Designing a minibinder against polyprenyl synthetase

A phenylalanine lay at the heart of this site on polyprenyl synthetase from Verrucomicrobiota, its ring covered by nonpolar side chains from a 63-residue minibinder. All the structures and outcomes that follow were predicted by a structural model and, though plausible, have not been verified by experiment.

The target sequence was: MFRAACEVGTHLAGFPKETTLQAGNFGSSLGIIYQIYDDLVDSFGNPRDINKSLGSDFESGKVTLPLLLLLEEVNDSESANLLSILQQRRDIPQDRKLIVELLGKYHILDKCMEELNSKVRSATACLNGIEEENLISNLKCFLRSFSYKLKNLNDLRTSNFLAV

The binder began as: SFIEYLKEKFPDKKDVFKEFVEYAENGGKISEDDIIAFLEYIFDDEELFVEALAVIAKFAKNN

The two are predicted to dock like this:
Amino acid sequence: MFRAACEVGTHLAGFPKETTLQAGNFGSSLGIIYQIYDDLVDSFGNPRDINKSLGSDFESGKVTLPLLLLLEEVNDSESANLLSILQQRRDIPQDRKLIVELLGKYHILDKCMEELNSKVRSATACLNGIEEENLISNLKCFLRSFSYKLKNLNDLRTSNFLAV
Amino acid sequence: SFIEYLKEKFPDKKDVFKEFVEYAENGGKISEDDIIAFLEYIFDDEELFVEALAVIAKFAKNN
């Protein structure tokens, strides 16, 4: 777990307890960013750029960020249809077409990107409480390492959901 | 760069990770650009990325 890695690593390096707790909060935020990134690539990634099947989370019955945000936006009729699909069948082509249409209608990909960016800001804010400049610099390198991956998210498409 | 040298010497990501961390722990000087390139290289291996997070504070004490 990302939080534990930050807390234990910082503690073993000899930093004060307050610093280890703040590093742990950064680690927790970073773990959420990493998970959102994986969910978005799995849901909306270009199948030609990925060596494994897309939509493994959907097929396994996991409710990820795109579906959570969609359920918050849909009307009562759409909600009933979507919940029926999630409870009974997740790989029928007609069900995929409905979900892709709803994801587009409610701009869910854009909302997921906004959530990711919000978590990046939260992780950055966690660093403002740390006084040790060299530690801040090193932890910031993790956020900077996302810059390349975040640029690749421009290739995400709603129509890629469960594409084969 | 240091990370490119390691990548040429060691084809396995785990070996590159080990050598990078050992160099840093033995007092080797590592720039921020080297750390970023290293993290970009291991990014897709979540276990290595989390392990890097566990050791990064040691680099701050040695600098």

That phenylalanine was target F142. The binder's third helix ran along target C141, R144 and S145 toward K149, while its fourth stretched from target Y34, across F142, to F15. Each step was made from, and compared with, the best design so far, called the parent sequence.

The first step, I36→V/F49→Y, ranked better than the start and became the parent sequence. In the third helix, valine kept isoleucine's contacts with target C141 and R144. In the fourth, tyrosine lost touch with target F146 but added hydrogen bonds to S145 and the F142 backbone. Those bonds plausibly helped, although neither change was tested alone.

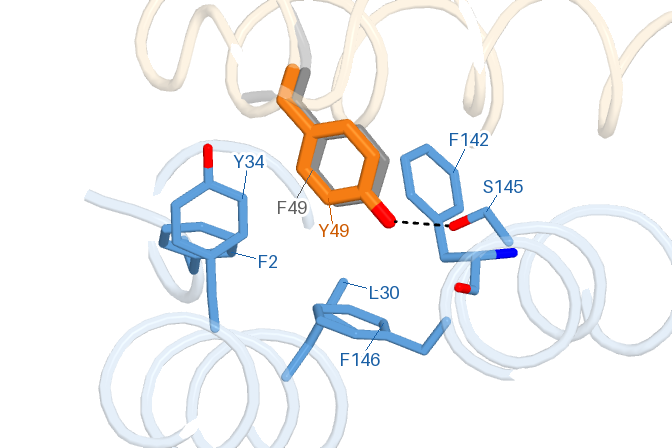
F49→Y near target Y34, F142 and S145, with the old side chain gray, the new one orange and target residues blue. Here and below, any dashes link polar atoms that lie close in one sampled model; the text goes by what most predictions agree on, which may be fewer bonds.

With A60→S, predicted affinity rose, and the change was kept. Near the end of the fourth helix, alanine had rested against target N134 and L135. Serine lay against L135 and F15 and hydrogen-bonded to target N138, which lost its bond to the backbone of binder I56. A small hydroxyl seemed to suit that amide.

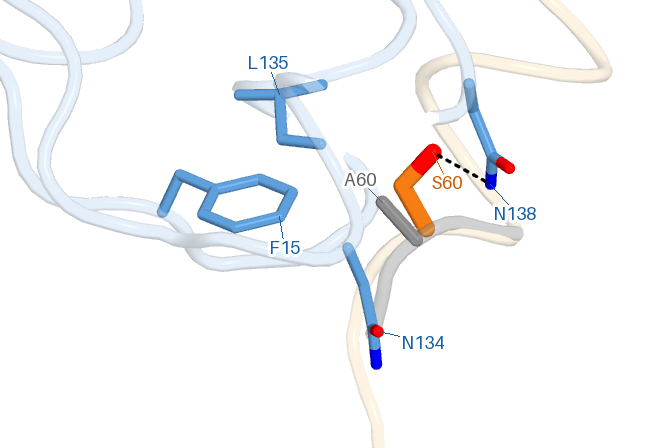
A60→S among target F15, N134, L135 and N138.

F43→E/L53→A/A54→M/I56→V scored below the parent sequence and was dropped. Glutamate formed a salt bridge with target K149 but gave up the ring's contacts with Y34, Y37 and F146, and alanine no longer reached target A5, C6 or L30. Methionine still touched target A5, and valine N138 and F142. Lost nonpolar packing at binder positions 43 and 53 was the likeliest cost.

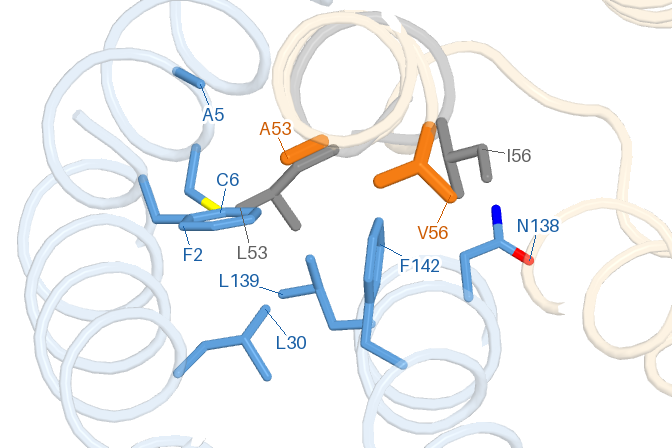
L53→A and I56→V with target C6, L30, N138 and F142.

L53→F ranked about level with the parent sequence, so leucine stayed. In the middle of the fourth helix, the ring kept leucine's partners and also reached target F26, while binder E32 lost its hydrogen bond to target S137. Extra nonpolar bulk brought no evident net benefit.

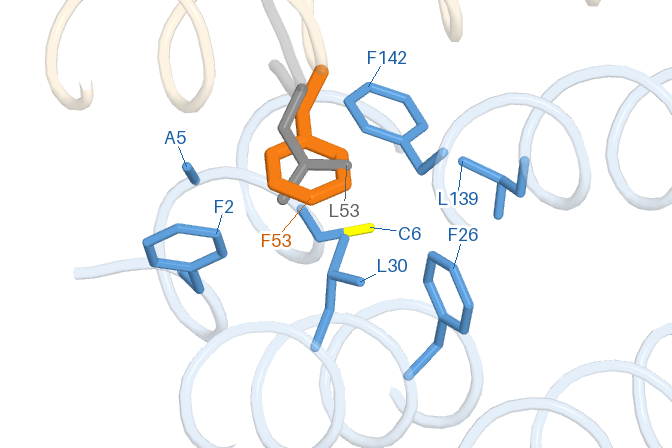
L53→F beside target F2, C6, F26, L30 and F142.

F2→L/E40→V/F43→I/L53→Y was expected to be a stronger binder, and it became the parent sequence. Binder position 2, in the first helix, made no lasting target contact before or after. Where glutamate had touched only target S145, valine also met Y148 and K149. Isoleucine retained the packing against target Y37, F146 and K149, along with the backbone hydrogen bond to Y34.

Binder Y53 sat differently from leucine, leaving target F2, A5 and L30 for G9, T10 and L139 while staying against C6 and F142. It also hydrogen-bonded to target T10. That bond and the wider reach of binder V40 were both reasonable explanations, but their shares could not be separated.

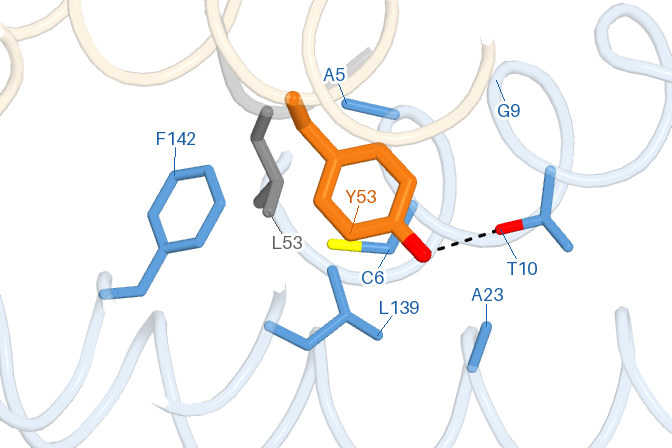
L53→Y with target C6, G9, T10, L139 and F142.

E32→M/D44→G ranked far worse and was discarded. The model could not place this binder reliably, leaving only the old contacts as evidence. Binder E32 had formed a salt bridge with target R144, while D44, in the loop after the third helix, had paired with target K149 and hydrogen-bonded to Y37. Losing both acids probably loosened both ends of that helix.

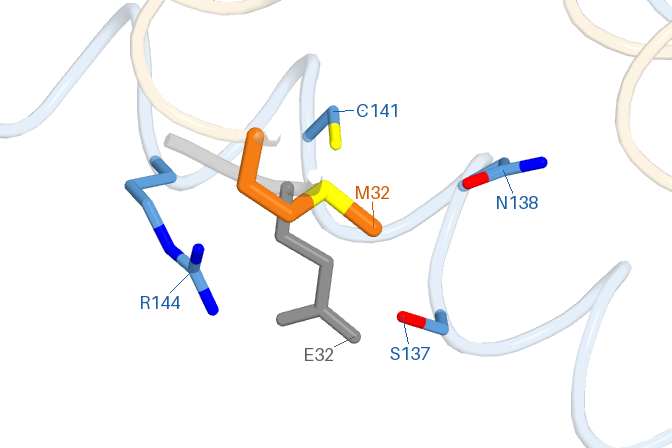
E32→M near target S137, C141 and R144.

V36→D left predicted affinity about unchanged and was not adopted. Aspartate stayed against target C141, touched Y148 and formed a salt bridge with R144, but binder D33 lost its own bridge to that arginine. One ion pair appeared simply to replace another.

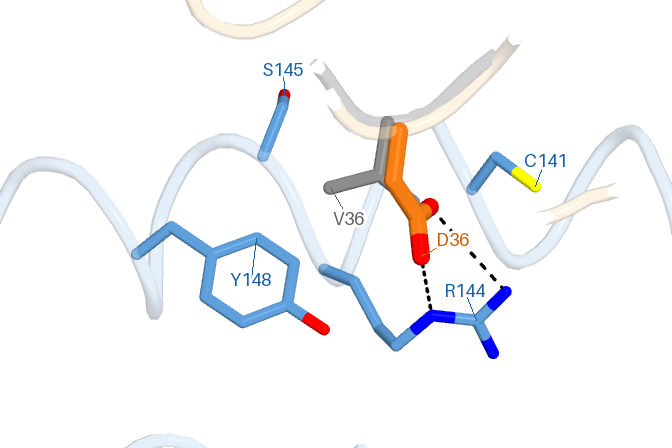
V36→D beside target C141, R144 and Y148.

For E32→F/V36→H/I43→K/Y53→F, predicted affinity fell sharply, and the parent sequence stood. No dependable arrangement of the complex emerged. The changes removed an acid paired with target R144 and the hydroxyl beside target T10, put a larger ring by C141, and brought a positive charge toward target F146 and K149. Any of these could have contributed.

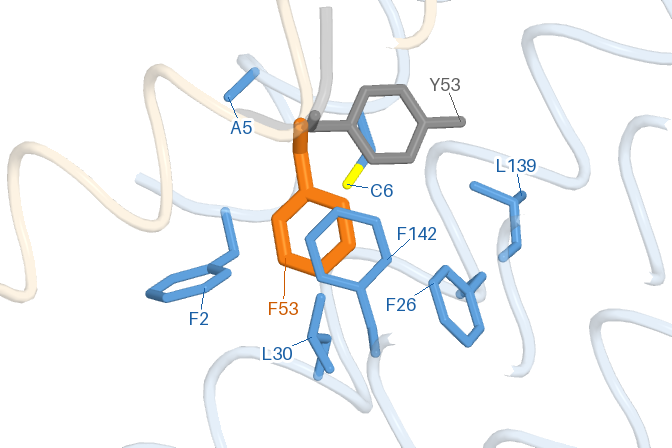
Y53→F, with the variant laid onto the earlier design's pose, near target C6, F26 and F142.

F59→Y scored much like the parent sequence and was set aside. Either ring at this fourth-helix position only grazed target N138, so the added hydroxyl presumably had little to engage.

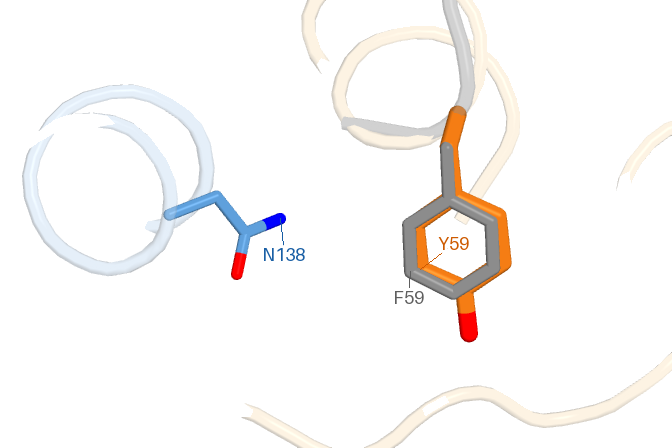
F59→Y next to target N138.

V36→Q/L39→F/Y53→I/K58→L scored far below the parent sequence and was rejected. Its placement on the target was uncertain. Binder L39 had fitted against target C141 and F142, where a ring might crowd, and isoleucine could not reproduce the hydrogen bond from binder Y53 to target T10. Glutamine put a longer polar chain by target C141, while binder K58 had only brushed target A13. No single cause could be assigned.

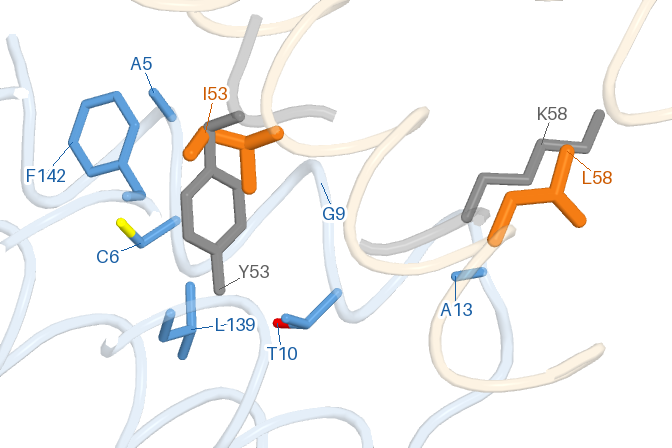
Y53→I and K58→L with target G9, T10, A13 and F142.

S60→T made no appreciable difference to the ranking, and serine remained. Threonine preserved the hydrogen bond to target N138, the backbone bond to N134 and the contact with L135, adding some packing against N134. This fitted the idea that the shared hydroxyl was what mattered.

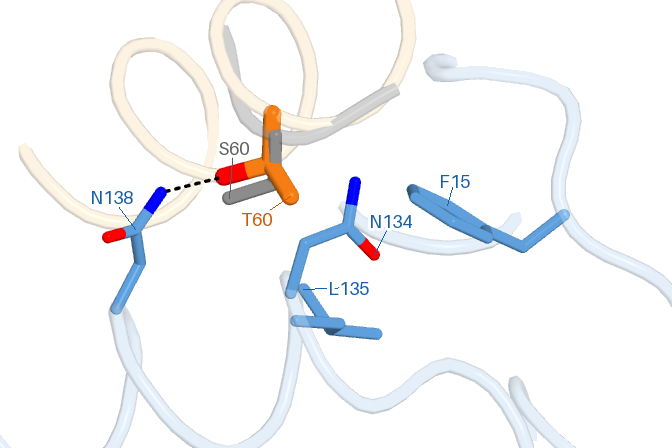
S60→T among target N134, L135 and N138.

K61→M/N63→H was expected to bind about as well as the parent sequence, which was retained. Methionine covered target A13, G14 and F15 just as lysine had, suggesting that this patch used the chain's hydrocarbon more than its charge. At the binder's tip, histidine kept a backbone hydrogen bond to target N134.

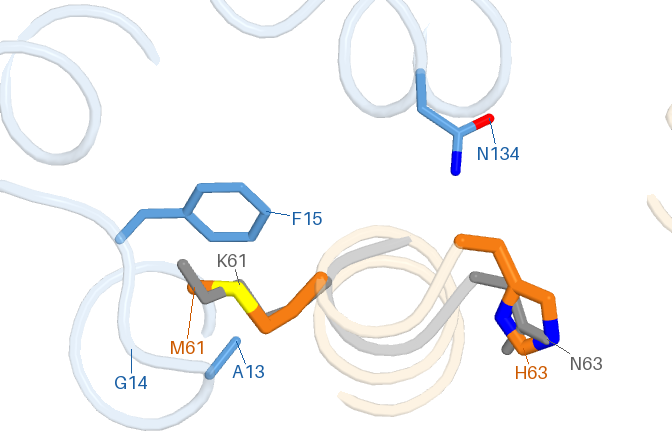
K61→M and N63→H near target A13, G14, F15 and N134.

I43→E/A54→S was expected to be a much weaker binder and went no further. The model found no trustworthy pose for it. Binder A54 had scarcely reached target G9, whereas I43 had nestled against target Y37, F146 and K149. A charge on that largely aromatic patch was the likelier problem, since the earlier variants with glutamate or lysine there also ranked worse, though always alongside other changes.

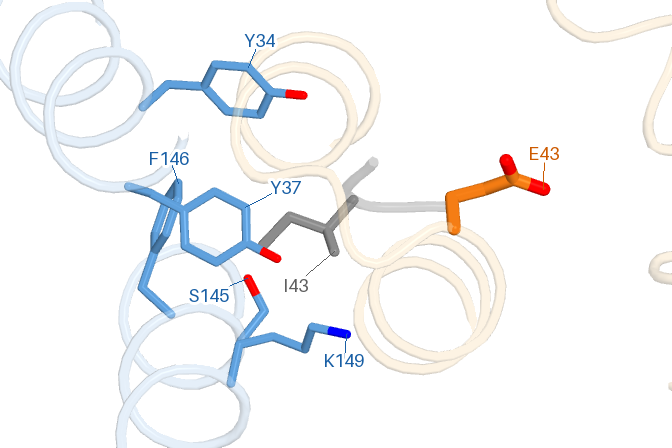
I43→E, with the variant laid onto the earlier design's pose, beside target Y37, F146 and K149.

With V36→E/K58→E, predicted affinity fell steeply, and neither change was kept. Neither glutamate held a contact with the target. The valine's packing against target C141 and R144 disappeared, as did the salt bridges from binder E32 and D33 to R144. Because aspartate had been tolerated at binder position 36, and K58 had been peripheral, the contacts did not explain why so much came apart.

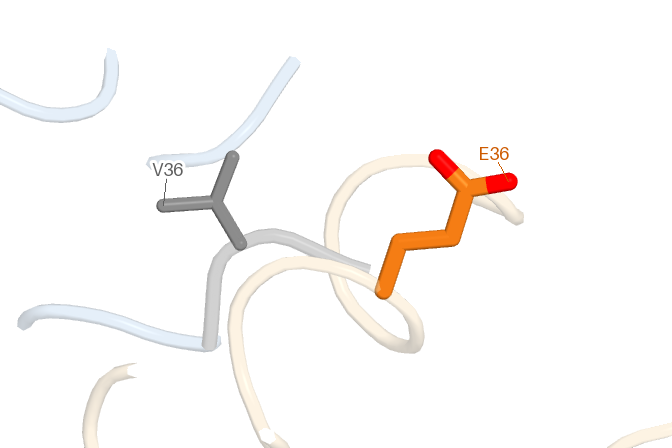
V36→E, with the old binder laid onto the new pose.

E46→P/Y49→H/F59→V/K61→Q, all in the fourth helix, ranked worse and was dropped. Proline lost the contact with target F2 and the backbone hydrogen bond to Y34. Histidine still touched target Y34 and F142, but lacked tyrosine's hydrogen bonds and its reach to F2 and F146. Glutamine kept target F15 while releasing A13 and G14, and valine remained marginal. The thinner interface along this helix probably accounted for the decline.

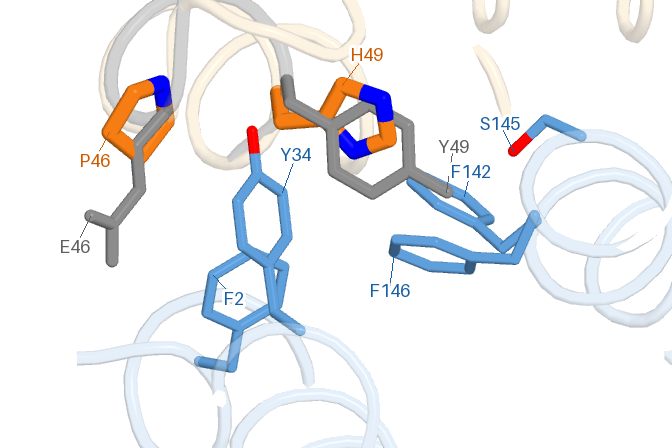
Y49→H and E46→P with target F2, Y34, F142 and S145.

L39→M/A54→I scored below the parent sequence, which stayed in place. Leucine had spanned target C141 and F142, but methionine touched only F142. Isoleucine, like alanine, hardly met target G9. The branched leucine may have filled its space better, though a cost from extra bulk at binder position 54 could not be excluded.

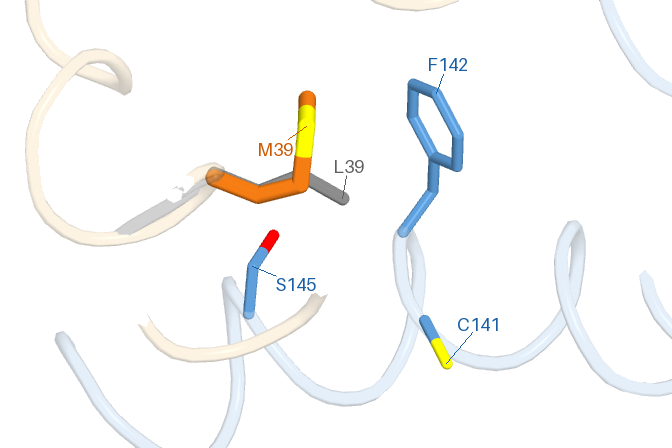
L39→M beside target C141, F142 and S145.

V36→T/V40→T/K61→R/N63→R ranked roughly even with the parent sequence and was not carried forward. Binder T36 traded target C141 for Y148, which binder T40 in turn released. Binder R61 still lay against target A13 and F15, and R63 kept the backbone bond to target N134. Binder D33 lost its salt bridge, but threonine's resemblance in shape to valine perhaps preserved enough of the fit.

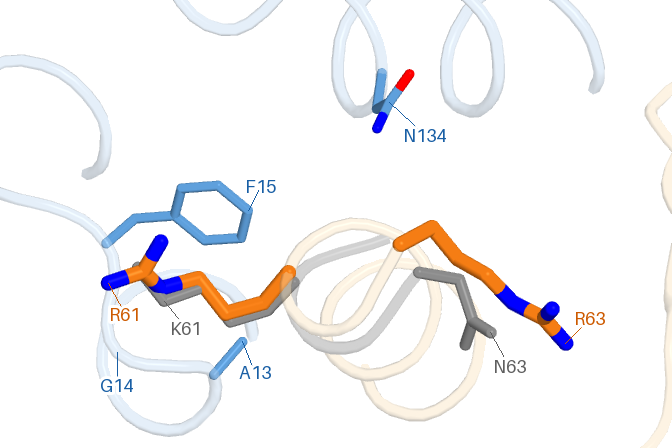
K61→R and N63→R near target A13, F15 and N134.

The best design overall came from the fifth step and ranked far better than the start. It carried F2→L/I36→V/E40→V/F43→I/F49→Y/L53→Y/A60→S.

Its sequence was: SLIEYLKEKFPDKKDVFKEFVEYAENGGKISEDDIVAFLVYIIDDEELYVEAYAVIAKFSKNN

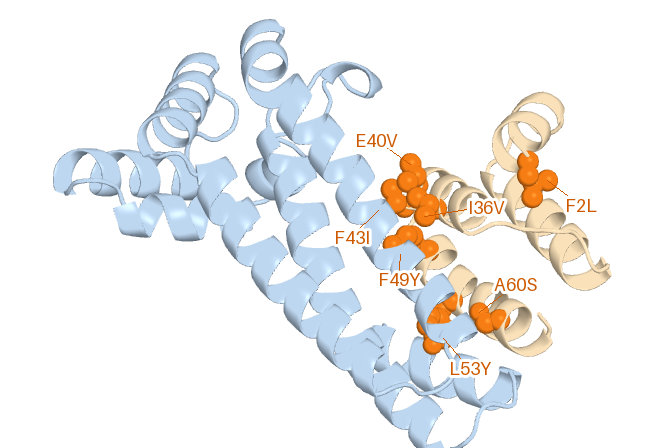
The whole final complex, with the target pale blue, the binder pale orange and side chains that differ from the start as orange spheres.

Against this target, the predictions favored a nonpolar core with well-placed hydroxyls. On the binder, that meant leucine at 39 against target C141 and F142, valine or the similarly shaped threonine at 40, and a hydrophobic residue at 43 against target Y37 and F146. It also meant tyrosines at 49 and 53, bonding to target S145 and T10, and serine or threonine at 60 for target N138. Only the gain from serine was isolated. Around that core, the favored designs kept acids at binder positions 32 and 44, facing target R144 and K149.

Binder positions 59 and 63 were more permissive, 61 accepted methionine or arginine, and 36 tolerated small side chains. The choices to avoid, all inferred from combined changes, were a charge at binder position 43, loss of the flanking acids, larger polar residues at 36, replacement of L39, and loss of either hydrogen-bonding tyrosine.